# Designing a minibinder for a Bifidobacterium IrrE-like protein

The target is an IrrE N-terminal-like domain-containing protein from Bifidobacterium.

Target sequence: MILIDHKAYGRGGTLPGRIMPVNGRMSYDQMLQALDHTDVHVTEDVIRDEHLTGVYDEDLKTILIDSRMTNVQKRCTLVHELVHWKHGDQGCSSWLGQHEENRAQQETALLLISPDAYRRAEHECDADPYSMACQLDVTMFVLNTYQRMLHNGLCGCS

Starting binder sequence: SEDFEGFSDEELKEKIEELAKKIEEEVKTPEAVVLVELFKALLAEGKGLRRTLKVIAKRYPSVL

The predicted pose of the binder on its target:
């Protein structure tokens, strides 16, 4: 059965699937509310490592979000850590492999930016990237990831 | 005991504080730095104390 990912269609308690519980139309607070029905816990505190904005740990089933960030940054970071939760990635993002981090970046961009919303933002903002990120309610990092995927043909938008 | 059975919530909090400090001072790997931040955040919230101690015991048995 190579066409079916056993993580997505687990058979009872041996291979449970995790389904992304949030979507790109939710605010950060709405995402936190949506997580009430999941086994993942979200907490906020200052993260002393200057290079980290969020952390997911599989043993604790817990996401830590840097409390100093804006709601836009927290929204993007929470989705990124939820991708790690969805895949059962071990450890913190600072020591995850490049494959796991690239996947999380790509899945985050595709969840938060729809092709229709991207095309509208491009037309309405005259393709100005800062205006587009603001209208799409994402960080520049997420927008840049989406644009790289467009360039590489991964999402089918133009 | 290392199972922490019978600890009150206050005893669990005190043990987490003690062990997080030891990890922070003695282990110093990038993983440990990040996990200590997570343990401290959970401690401040007062949630998952027993689970936190079990994870500490699993990951850092040398500080027990």
């Amino acid at each position: 059965m190579i066409l079916i990912d056993h993580k997505a269609y687990g058979r009872g308690g041996t291979l449970p699937g995790r389904i992304m519980p949030v979507n790109g139309r939710m605010s950060y607070d709405q995402m936190l509310q949506a997580l009430d029905h999941t086994d993942v816990h979200v907490t906020e505190d200052v993260i002393r490592d200057e290079h980290l904005t969020g952390v997911y740990d599989e043993d604790l089933k817990t996401i830590l979000i840097d409390s100093r960030m804006t709601n836009v940054q927290k929204r993007c970071t929470l989705v990124h850590e939820l991708v790690h939760w969805k895949h059962g990635d071990q450890g913190c993002s600072s020591w995850l492999g490049q494959h796991e981090e690239n996947r999380a970046q790509q899945e985050t961009a595709l969840l938060l930016i729809s092709p229709d919303a991207y095309r509208r933002a491009e037309h309405e903002c005259d393709a100005d990237p800062y205006s587009m990120a603001c209208q799409l309610d994402v960080t520049m990092f997420v927008l840049n990831t989406y644009q790289r995927m467009l360039h590489n043909g991964l999402c089918g938008c133009s | 005991s290392e199972d922490f059975e019978g600890f009150s919530d206050e005893e669990l909090k005190e043990k987490i504080e003690e062990l997080a400090k030891k990890i922070e001072e003695e282990v110093k790997t990038p993983e440990a730095v990040v996990l200590v931040e997570l343990f401290k955040a959970l401690l401040a919230e007062g949630k998952g104390l027993r689970r936190t101690l079990k994870v500490i015991a699993k990951r850092y048995p040398s500080v027990l």

Every structure and every change in binding described here comes from prediction, and none has been measured.

## The target's hydrophobic surface and acidic loop

Does changing the binder's valine 34 to isoleucine, leucine 42 to phenylalanine and lysine 58 to glutamine make it better or worse? Much worse, by prediction. The template, meaning the best design so far, remains the starting sequence. There, Val34 on helix 2 nestles against the target's Leu52, Val55, Cys92 and Trp95, while Leu42 rests on target Leu60. On helix 3, Lys58 forms a salt bridge with target Asp59. The variant cannot be placed reliably on the target. Added bulk and a lost charge pair could both contribute, but this step cannot separate them.

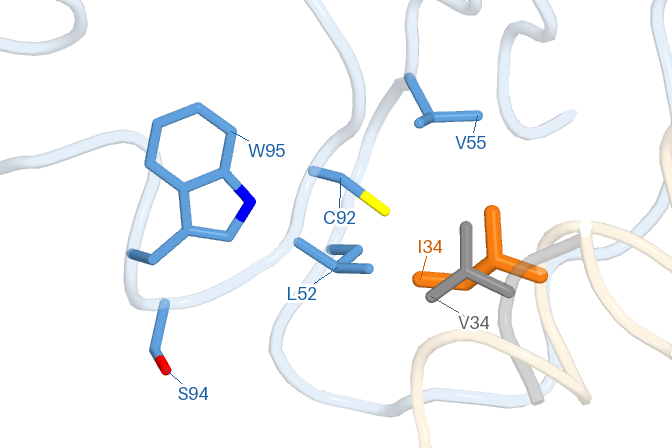
Binder valine 34 to isoleucine near target Leu52, Val55, Cys92 and Trp95, with the old side chain gray, the new one orange and target residues blue. Throughout, dashed lines are the polar contacts of just the one model drawn; a bond that most other predictions lack is treated as absent in the text.

What would you expect from changing arginine 59 to valine? Expect weaker binding, so the template stays. Binder Arg59, on helix 3, forms salt bridges with both Asp57 and Asp59 of the target. Valine is short and uncharged and only grazes Asp59, which suggests that this acidic pair is best met by a long, positive side chain.

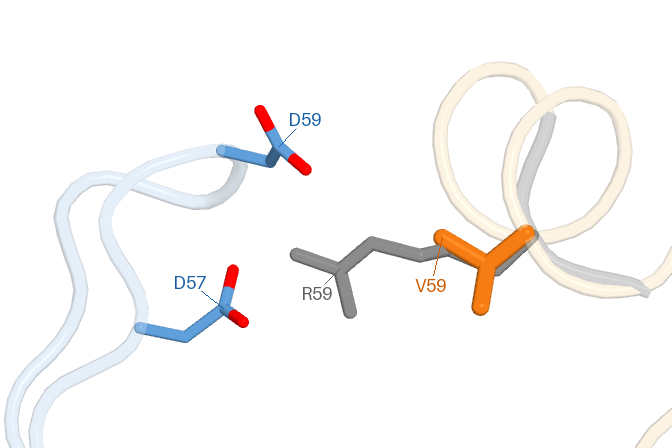
Binder arginine 59 to valine, beside target Asp57 and Asp59.

Does changing leucine 38 to alanine compromise binding? No, predicted binding is about the same, and the replacement is not kept. Binder Leu38, on helix 2, lies against the target's Leu60, Thr62 and Leu64, whereas alanine just brushes the two leucines. The binder's Ala41 shifts from target Asp45 to Thr43, its Leu42 picks up Thr62, and its Val34 leaves Cys92. The new contacts may make up for the smaller side chain.

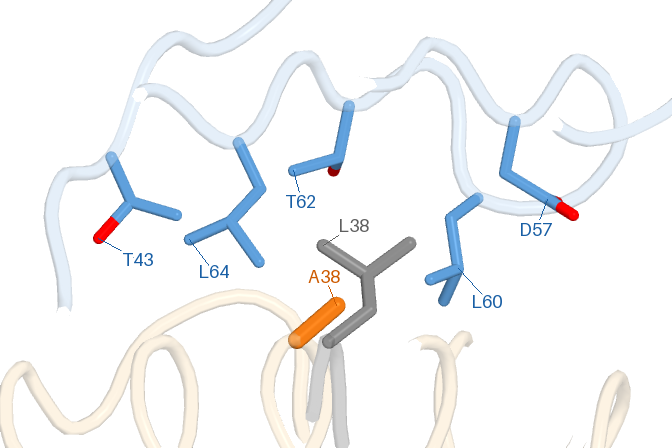
Binder leucine 38 to alanine, among target Leu60, Thr62 and Leu64.

Is changing leucine 38 to lysine a gain, a loss or neutral? A large predicted loss, and the template is unchanged. No dependable complex emerges. Since alanine is tolerated here, losing leucine's contacts is unlikely to be the whole cause. More probably, burying a charge against the target's Leu60 and Leu64 is costly.

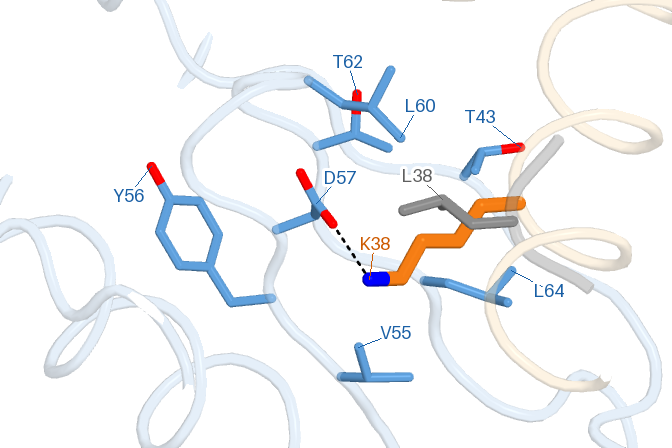
Binder leucine 38 to lysine, with target Val55, Leu60, Thr62 and Leu64 nearby.

Is changing phenylalanine 39 to histidine favourable or unfavourable? Strongly unfavourable in the model, so Phe39 stays. Both rings, on binder helix 2, lie against target Leu60, and the only contact lost is between binder Val34 and target Cys92. That hardly explains so large a drop. One possibility is that the more polar histidine is a poorer partner for leucine, or for the binder's own core.

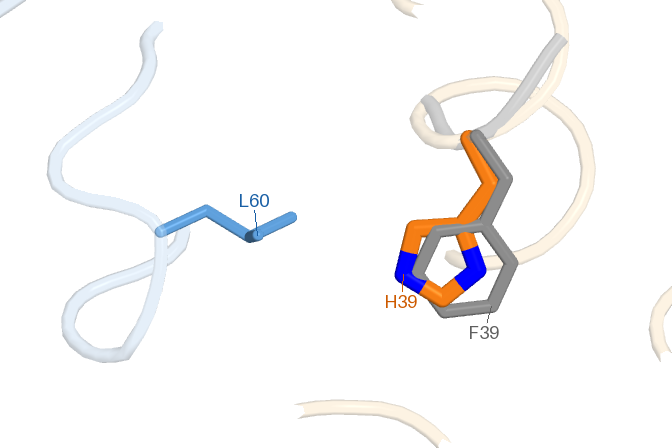
Binder phenylalanine 39 to histidine, next to target Leu60.

## The target's strands and neighbouring loops

Would changing proline 30 to leucine, glutamate 45 to aspartate and arginine 59 to histidine give a better or a worse binder? A far worse one is predicted, and none of the three is kept. On helix 2, binder Pro30 skims target Trp95, while leucine there meets Ser94. Binder Asp45 preserves the hydrogen bonds that Glu45 makes to target His41 and Thr43. Binder His59, however, trades both salt bridges for a hydrogen bond to target Asp59. Elsewhere, the binder's Leu38 gains target Val55, but its Leu35 and Ala41 lose target Asp57 and Asp45. The missing salt bridges are a plausible cause, though perhaps not the only one.

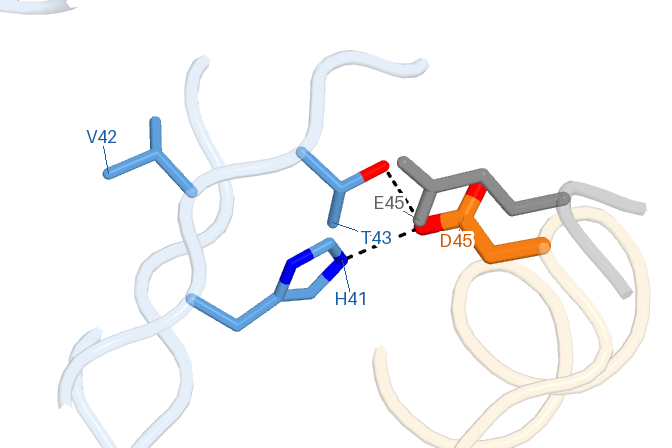
Binder glutamate 45 to aspartate, facing target His41, Val42 and Thr43.

What should follow from changing glutamate 37 to leucine, leucine 38 to valine and lysine 58 to asparagine? Expect roughly unchanged binding, which leaves the template in place. Binder Glu37, on helix 2, has a salt bridge to target Arg48; leucine gives this up for glancing contact with Ile47, Leu52 and Leu64. Binder Val38 keeps Leu38's partners and adds target Val55, while Asn58 finds no lasting partner. Binder Leu42 gains target Thr62, and binder Lys40 no longer sits near the like charge of Arg48. Either the two lost salt bridges matter little, or these gains offset them.

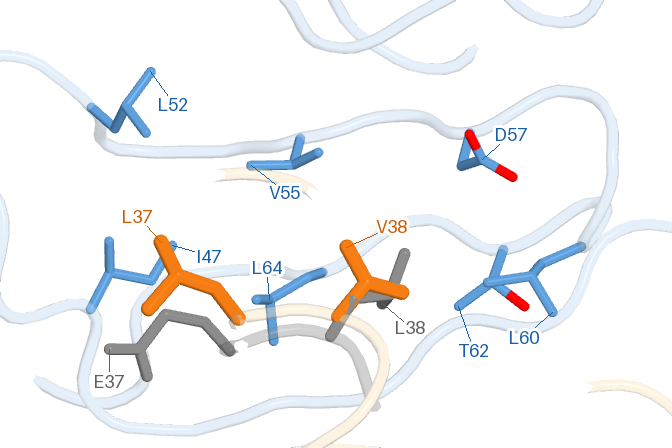
Binder leucine 38 to valine and glutamate 37 to leucine, with target Ile47, Leu52, Val55, Leu60, Thr62 and Leu64.

Does binding suffer on changing glutamate 31 to glutamine, glutamate 45 to glutamine and arginine 59 to threonine? Yes, predicted binding is badly compromised, and the template stands. Binder Gln31, on helix 2, leans on target Trp95 just as Glu31 does. Binder Gln45 keeps the hydrogen bond to target Thr43 but loses the one to His41. Binder Thr59 makes no consistent contact, and binder Arg51 slips off target Lys61. Polar contacts are lost at two separate sites, so neither can take the blame alone.

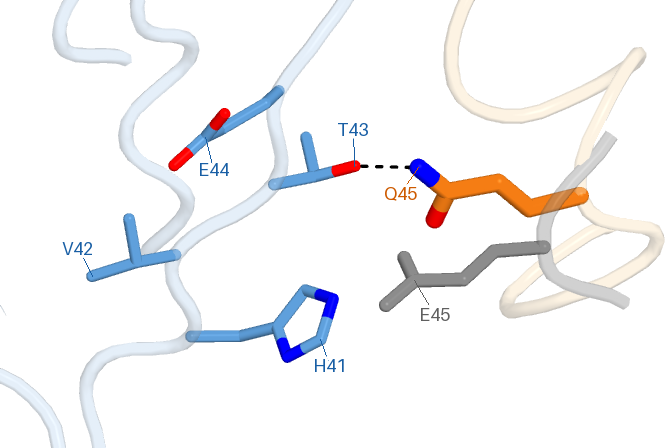
Binder glutamate 45 to glutamine, opposite target His41, Thr43 and Glu44.

How would you label changing glutamate 45 to histidine, lysine 58 to arginine and arginine 59 to valine: gain, loss or neutral? A heavy predicted loss, so all three are dropped. The model settles on no trustworthy arrangement, leaving no new contacts to read. Valine at binder position 59 is less damaging by itself, which suggests that the other replacements add to the harm, perhaps by disturbing Glu45's hydrogen bonds to the target strand.

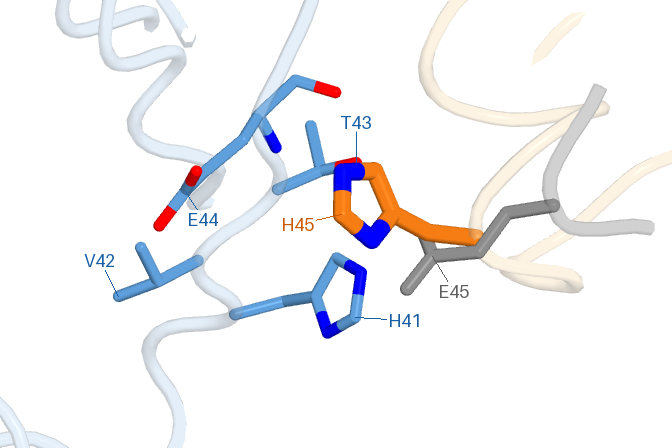
Binder glutamate 45 to histidine near target His41 and Thr43, with the variant laid onto the template's pose.

## Around the target's Asp59 and Leu60

Is it favourable to change leucine 42 to serine, threonine 52 to leucine and arginine 59 to lysine? It is predicted to be unfavourable, and the template is retained. Binder Ser42 only grazes target Leu60 and Thr62, while Leu52, on binder helix 3, presses on Leu60 more fully than threonine does. Binder Lys59 keeps both salt bridges, but binder Arg51 loses target Lys61. With the charge pairs intact, the small, polar serine is a reasonable suspect, although it is not tested alone.

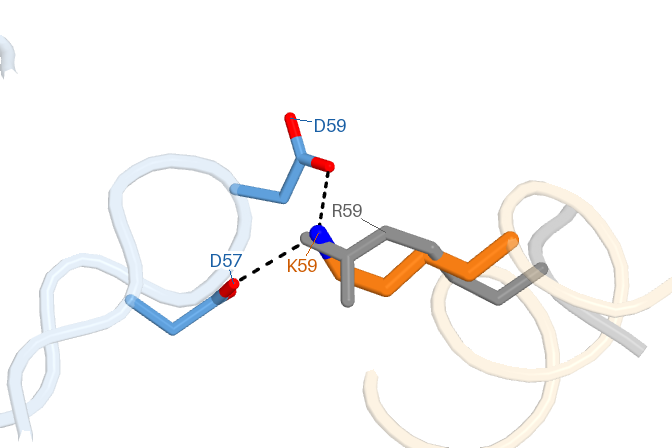
Binder arginine 59 to lysine, alongside target Asp57 and Asp59.

Does changing valine 55 to isoleucine make for a better or a worse binder? A much worse one, the prediction says, so valine stays. Either residue on binder helix 3 lies against target Asp59 and Leu60, but with isoleucine, binder Arg51 loses its contact with target Lys61. The contacts say little about the size of the effect. The extra carbon may crowd a close fit against this loop.

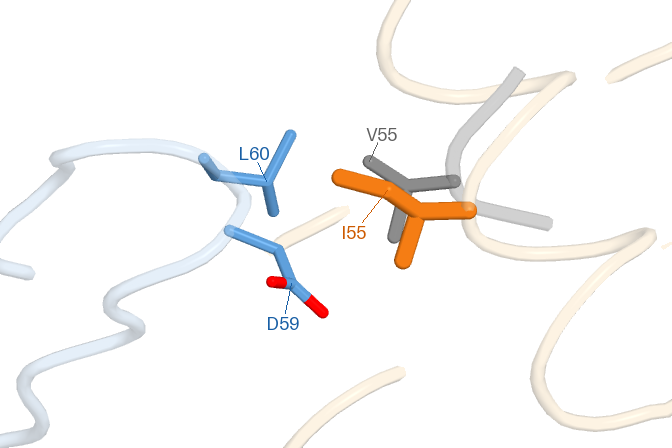
Binder valine 55 to isoleucine, against target Asp59 and Leu60.

What do you expect from changing leucine 42 to isoleucine? Binding is likely to weaken, and the template keeps its leucine. Both binder side chains touch target Leu60, so the contacts offer no explanation. Isoleucine branches closer to the backbone, which may suit the helix or the local packing less well.

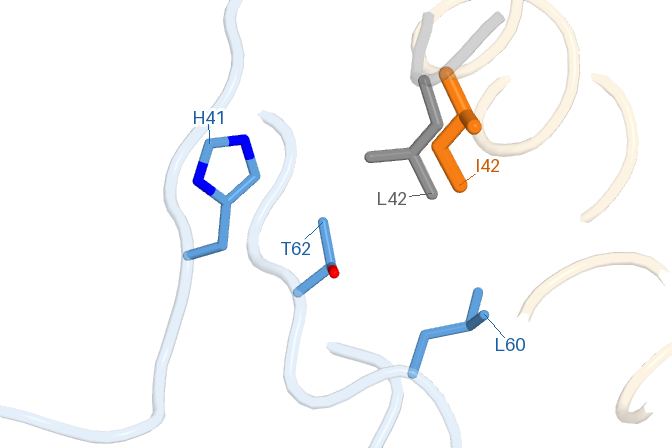
Binder leucine 42 to isoleucine, near target His41, Leu60 and Thr62.

## The stretch from His41 to Arg48 of the target

Is binding compromised by changing alanine 41 to histidine, glutamate 45 to threonine and lysine 47 to threonine? Yes, severely so in the prediction, and nothing is carried forward. In the template, Ala41 on helix 2 tucks against target Asp45 and Leu64, Glu45 bonds to the strand, and the loop residue Lys47 brushes target His41. The variant's position on the target is too uncertain to interpret. Histidine may be too big for alanine's space, and threonine too short to stand in for glutamate.

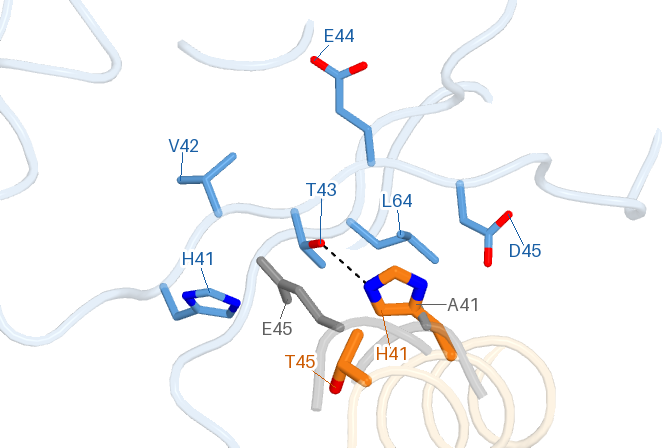
Binder alanine 41 to histidine and glutamate 45 to threonine, by target His41, Thr43, Asp45 and Leu64.

Would you call changing glutamate 37 to glutamine a gain, a loss or neutral? A predicted gain, and this variant becomes the template. Binder Gln37 gives up the salt bridge to target Arg48, but hydrogen-bonds to Asp45 and to the backbone of Val46 and Arg48, while resting against Ile47 and Arg48. An amide can both donate and accept hydrogen bonds, and it is not repelled by aspartate, which probably explains the better fit. Binder Val33 also gains target Arg48, and binder Leu42 and Lys47 settle on His41. In exchange, binder Val34 loses target Leu52 and Cys92, and binder Ala41 loses Asp45.

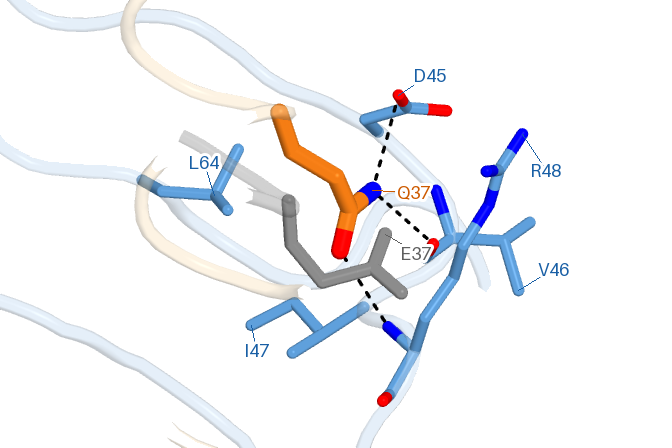
Binder glutamate 37 to glutamine, with target Asp45, Val46, Ile47 and Arg48.

Is changing glutamine 37 to serine, leucine 42 to glutamate and lysine 58 to methionine favourable or unfavourable? Very unfavourable, as modelled, so the Gln37 template stays. Binder Ser37 loses glutamine's hydrogen bonds and scarcely reaches the target loop. Binder Glu42 bonds to target Thr62 instead of lying on His41 and Leu60, and Met58 touches target Asp59 without a salt bridge. Binder Leu38 also leaves target Leu60 and Thr62, and Lys47 leaves His41. A new salt bridge from binder Glu24 to target Arg48 apparently cannot repay these combined losses.

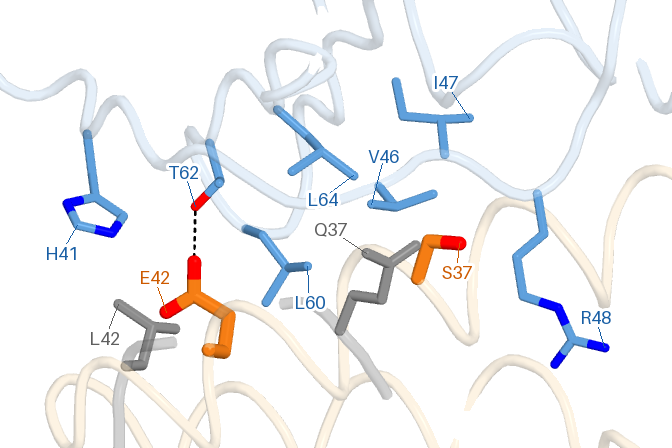
Binder glutamine 37 to serine and leucine 42 to glutamate, with target His41, Val46, Ile47, Arg48, Leu60 and Thr62.

## The target's Leu60, Thr62 and Leu64

Is the binder better or worse after changing threonine 52 to alanine? Neither; it is predicted to stay comparable, and the template is not updated. Both binder residues make only marginal contact with target Leu60, so threonine's hydroxyl and methyl groups seem to contribute little.

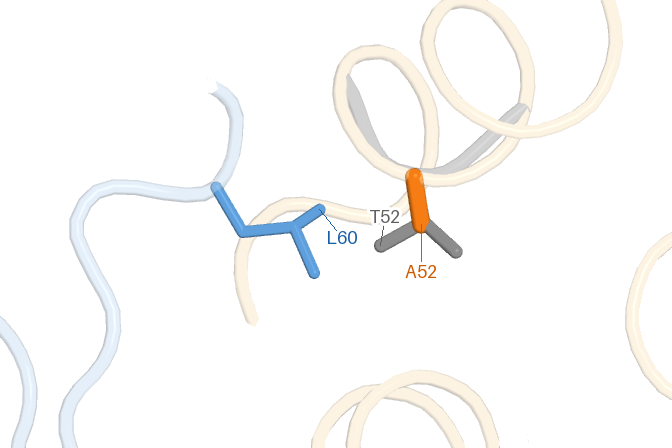
Binder threonine 52 to alanine near target Leu60, with the old binder laid onto the new pose.

What would you expect from changing leucine 38 to isoleucine, lysine 47 to valine and threonine 52 to alanine? Expect stronger binding, and all three replacements enter the template. Binder Ile38 holds target Thr62 and Leu64 but releases Leu60. Binder Val47 rests on target His41 as lysine did, and Ala52 stays peripheral. Glu24, on binder helix 1, gains a salt bridge to target Arg48, while binder Val34 and Leu42 lose target Val55 and Leu60, respectively. Ala52 looks neutral alone, so the benefit probably involves Ile38, Val47 or both.

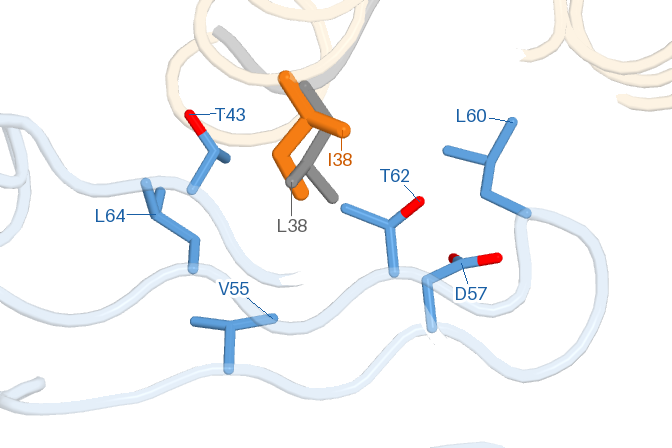
Binder leucine 38 to isoleucine, among target Val55, Leu60, Thr62 and Leu64.

## What this target wants from a binder

The best design overall carries Gln37, Ile38, Val47 and Ala52. It is predicted to bind far better than the starting sequence, with a confidently modelled interface.

Final binder sequence: SEDFEGFSDEELKEKIEELAKKIEEEVKTPEAVVLVQIFKALLAEGVGLRRALKVIAKRYPSVL

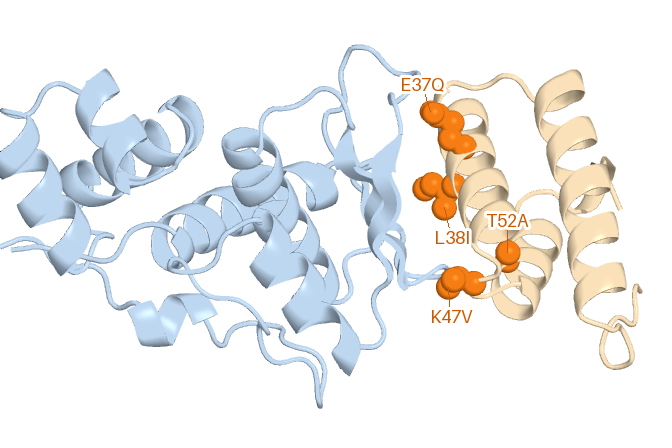
The final complex, with the target pale blue, the binder pale orange and side chains that differ from the start as orange spheres.

Along the target's strand and loop, the predictions favor glutamine at binder position 37, hydrogen-bonding to Asp45 and the nearby backbone. Binder Val33 and Glu24 also engage target Arg48. They favor keeping a small Ala41 by target Thr43 and Glu45 for its bonds to His41 and Thr43, though neither is varied alone. Binder Val47 offers a nonpolar contact to target His41.

On the hydrophobic patch, they favor an aliphatic residue at binder position 38, facing target Thr62 and Leu64, with Phe39 and Val55 against target Leu60. Leucine is preferred at binder position 42, even though it has no steady target contact in the final model.

At the acidic loop, they favor binder Arg59 bridging target Asp57 and Asp59, supported by Lys58 and by Arg51, which bonds to the backbone of target Leu60.

The clearest things to avoid in the binder, by prediction, are lysine at 38, histidine at 39, isoleucine at 42 or 55, and a short, uncharged residue at 59. Even a replacement that looks conservative can be costly on this surface.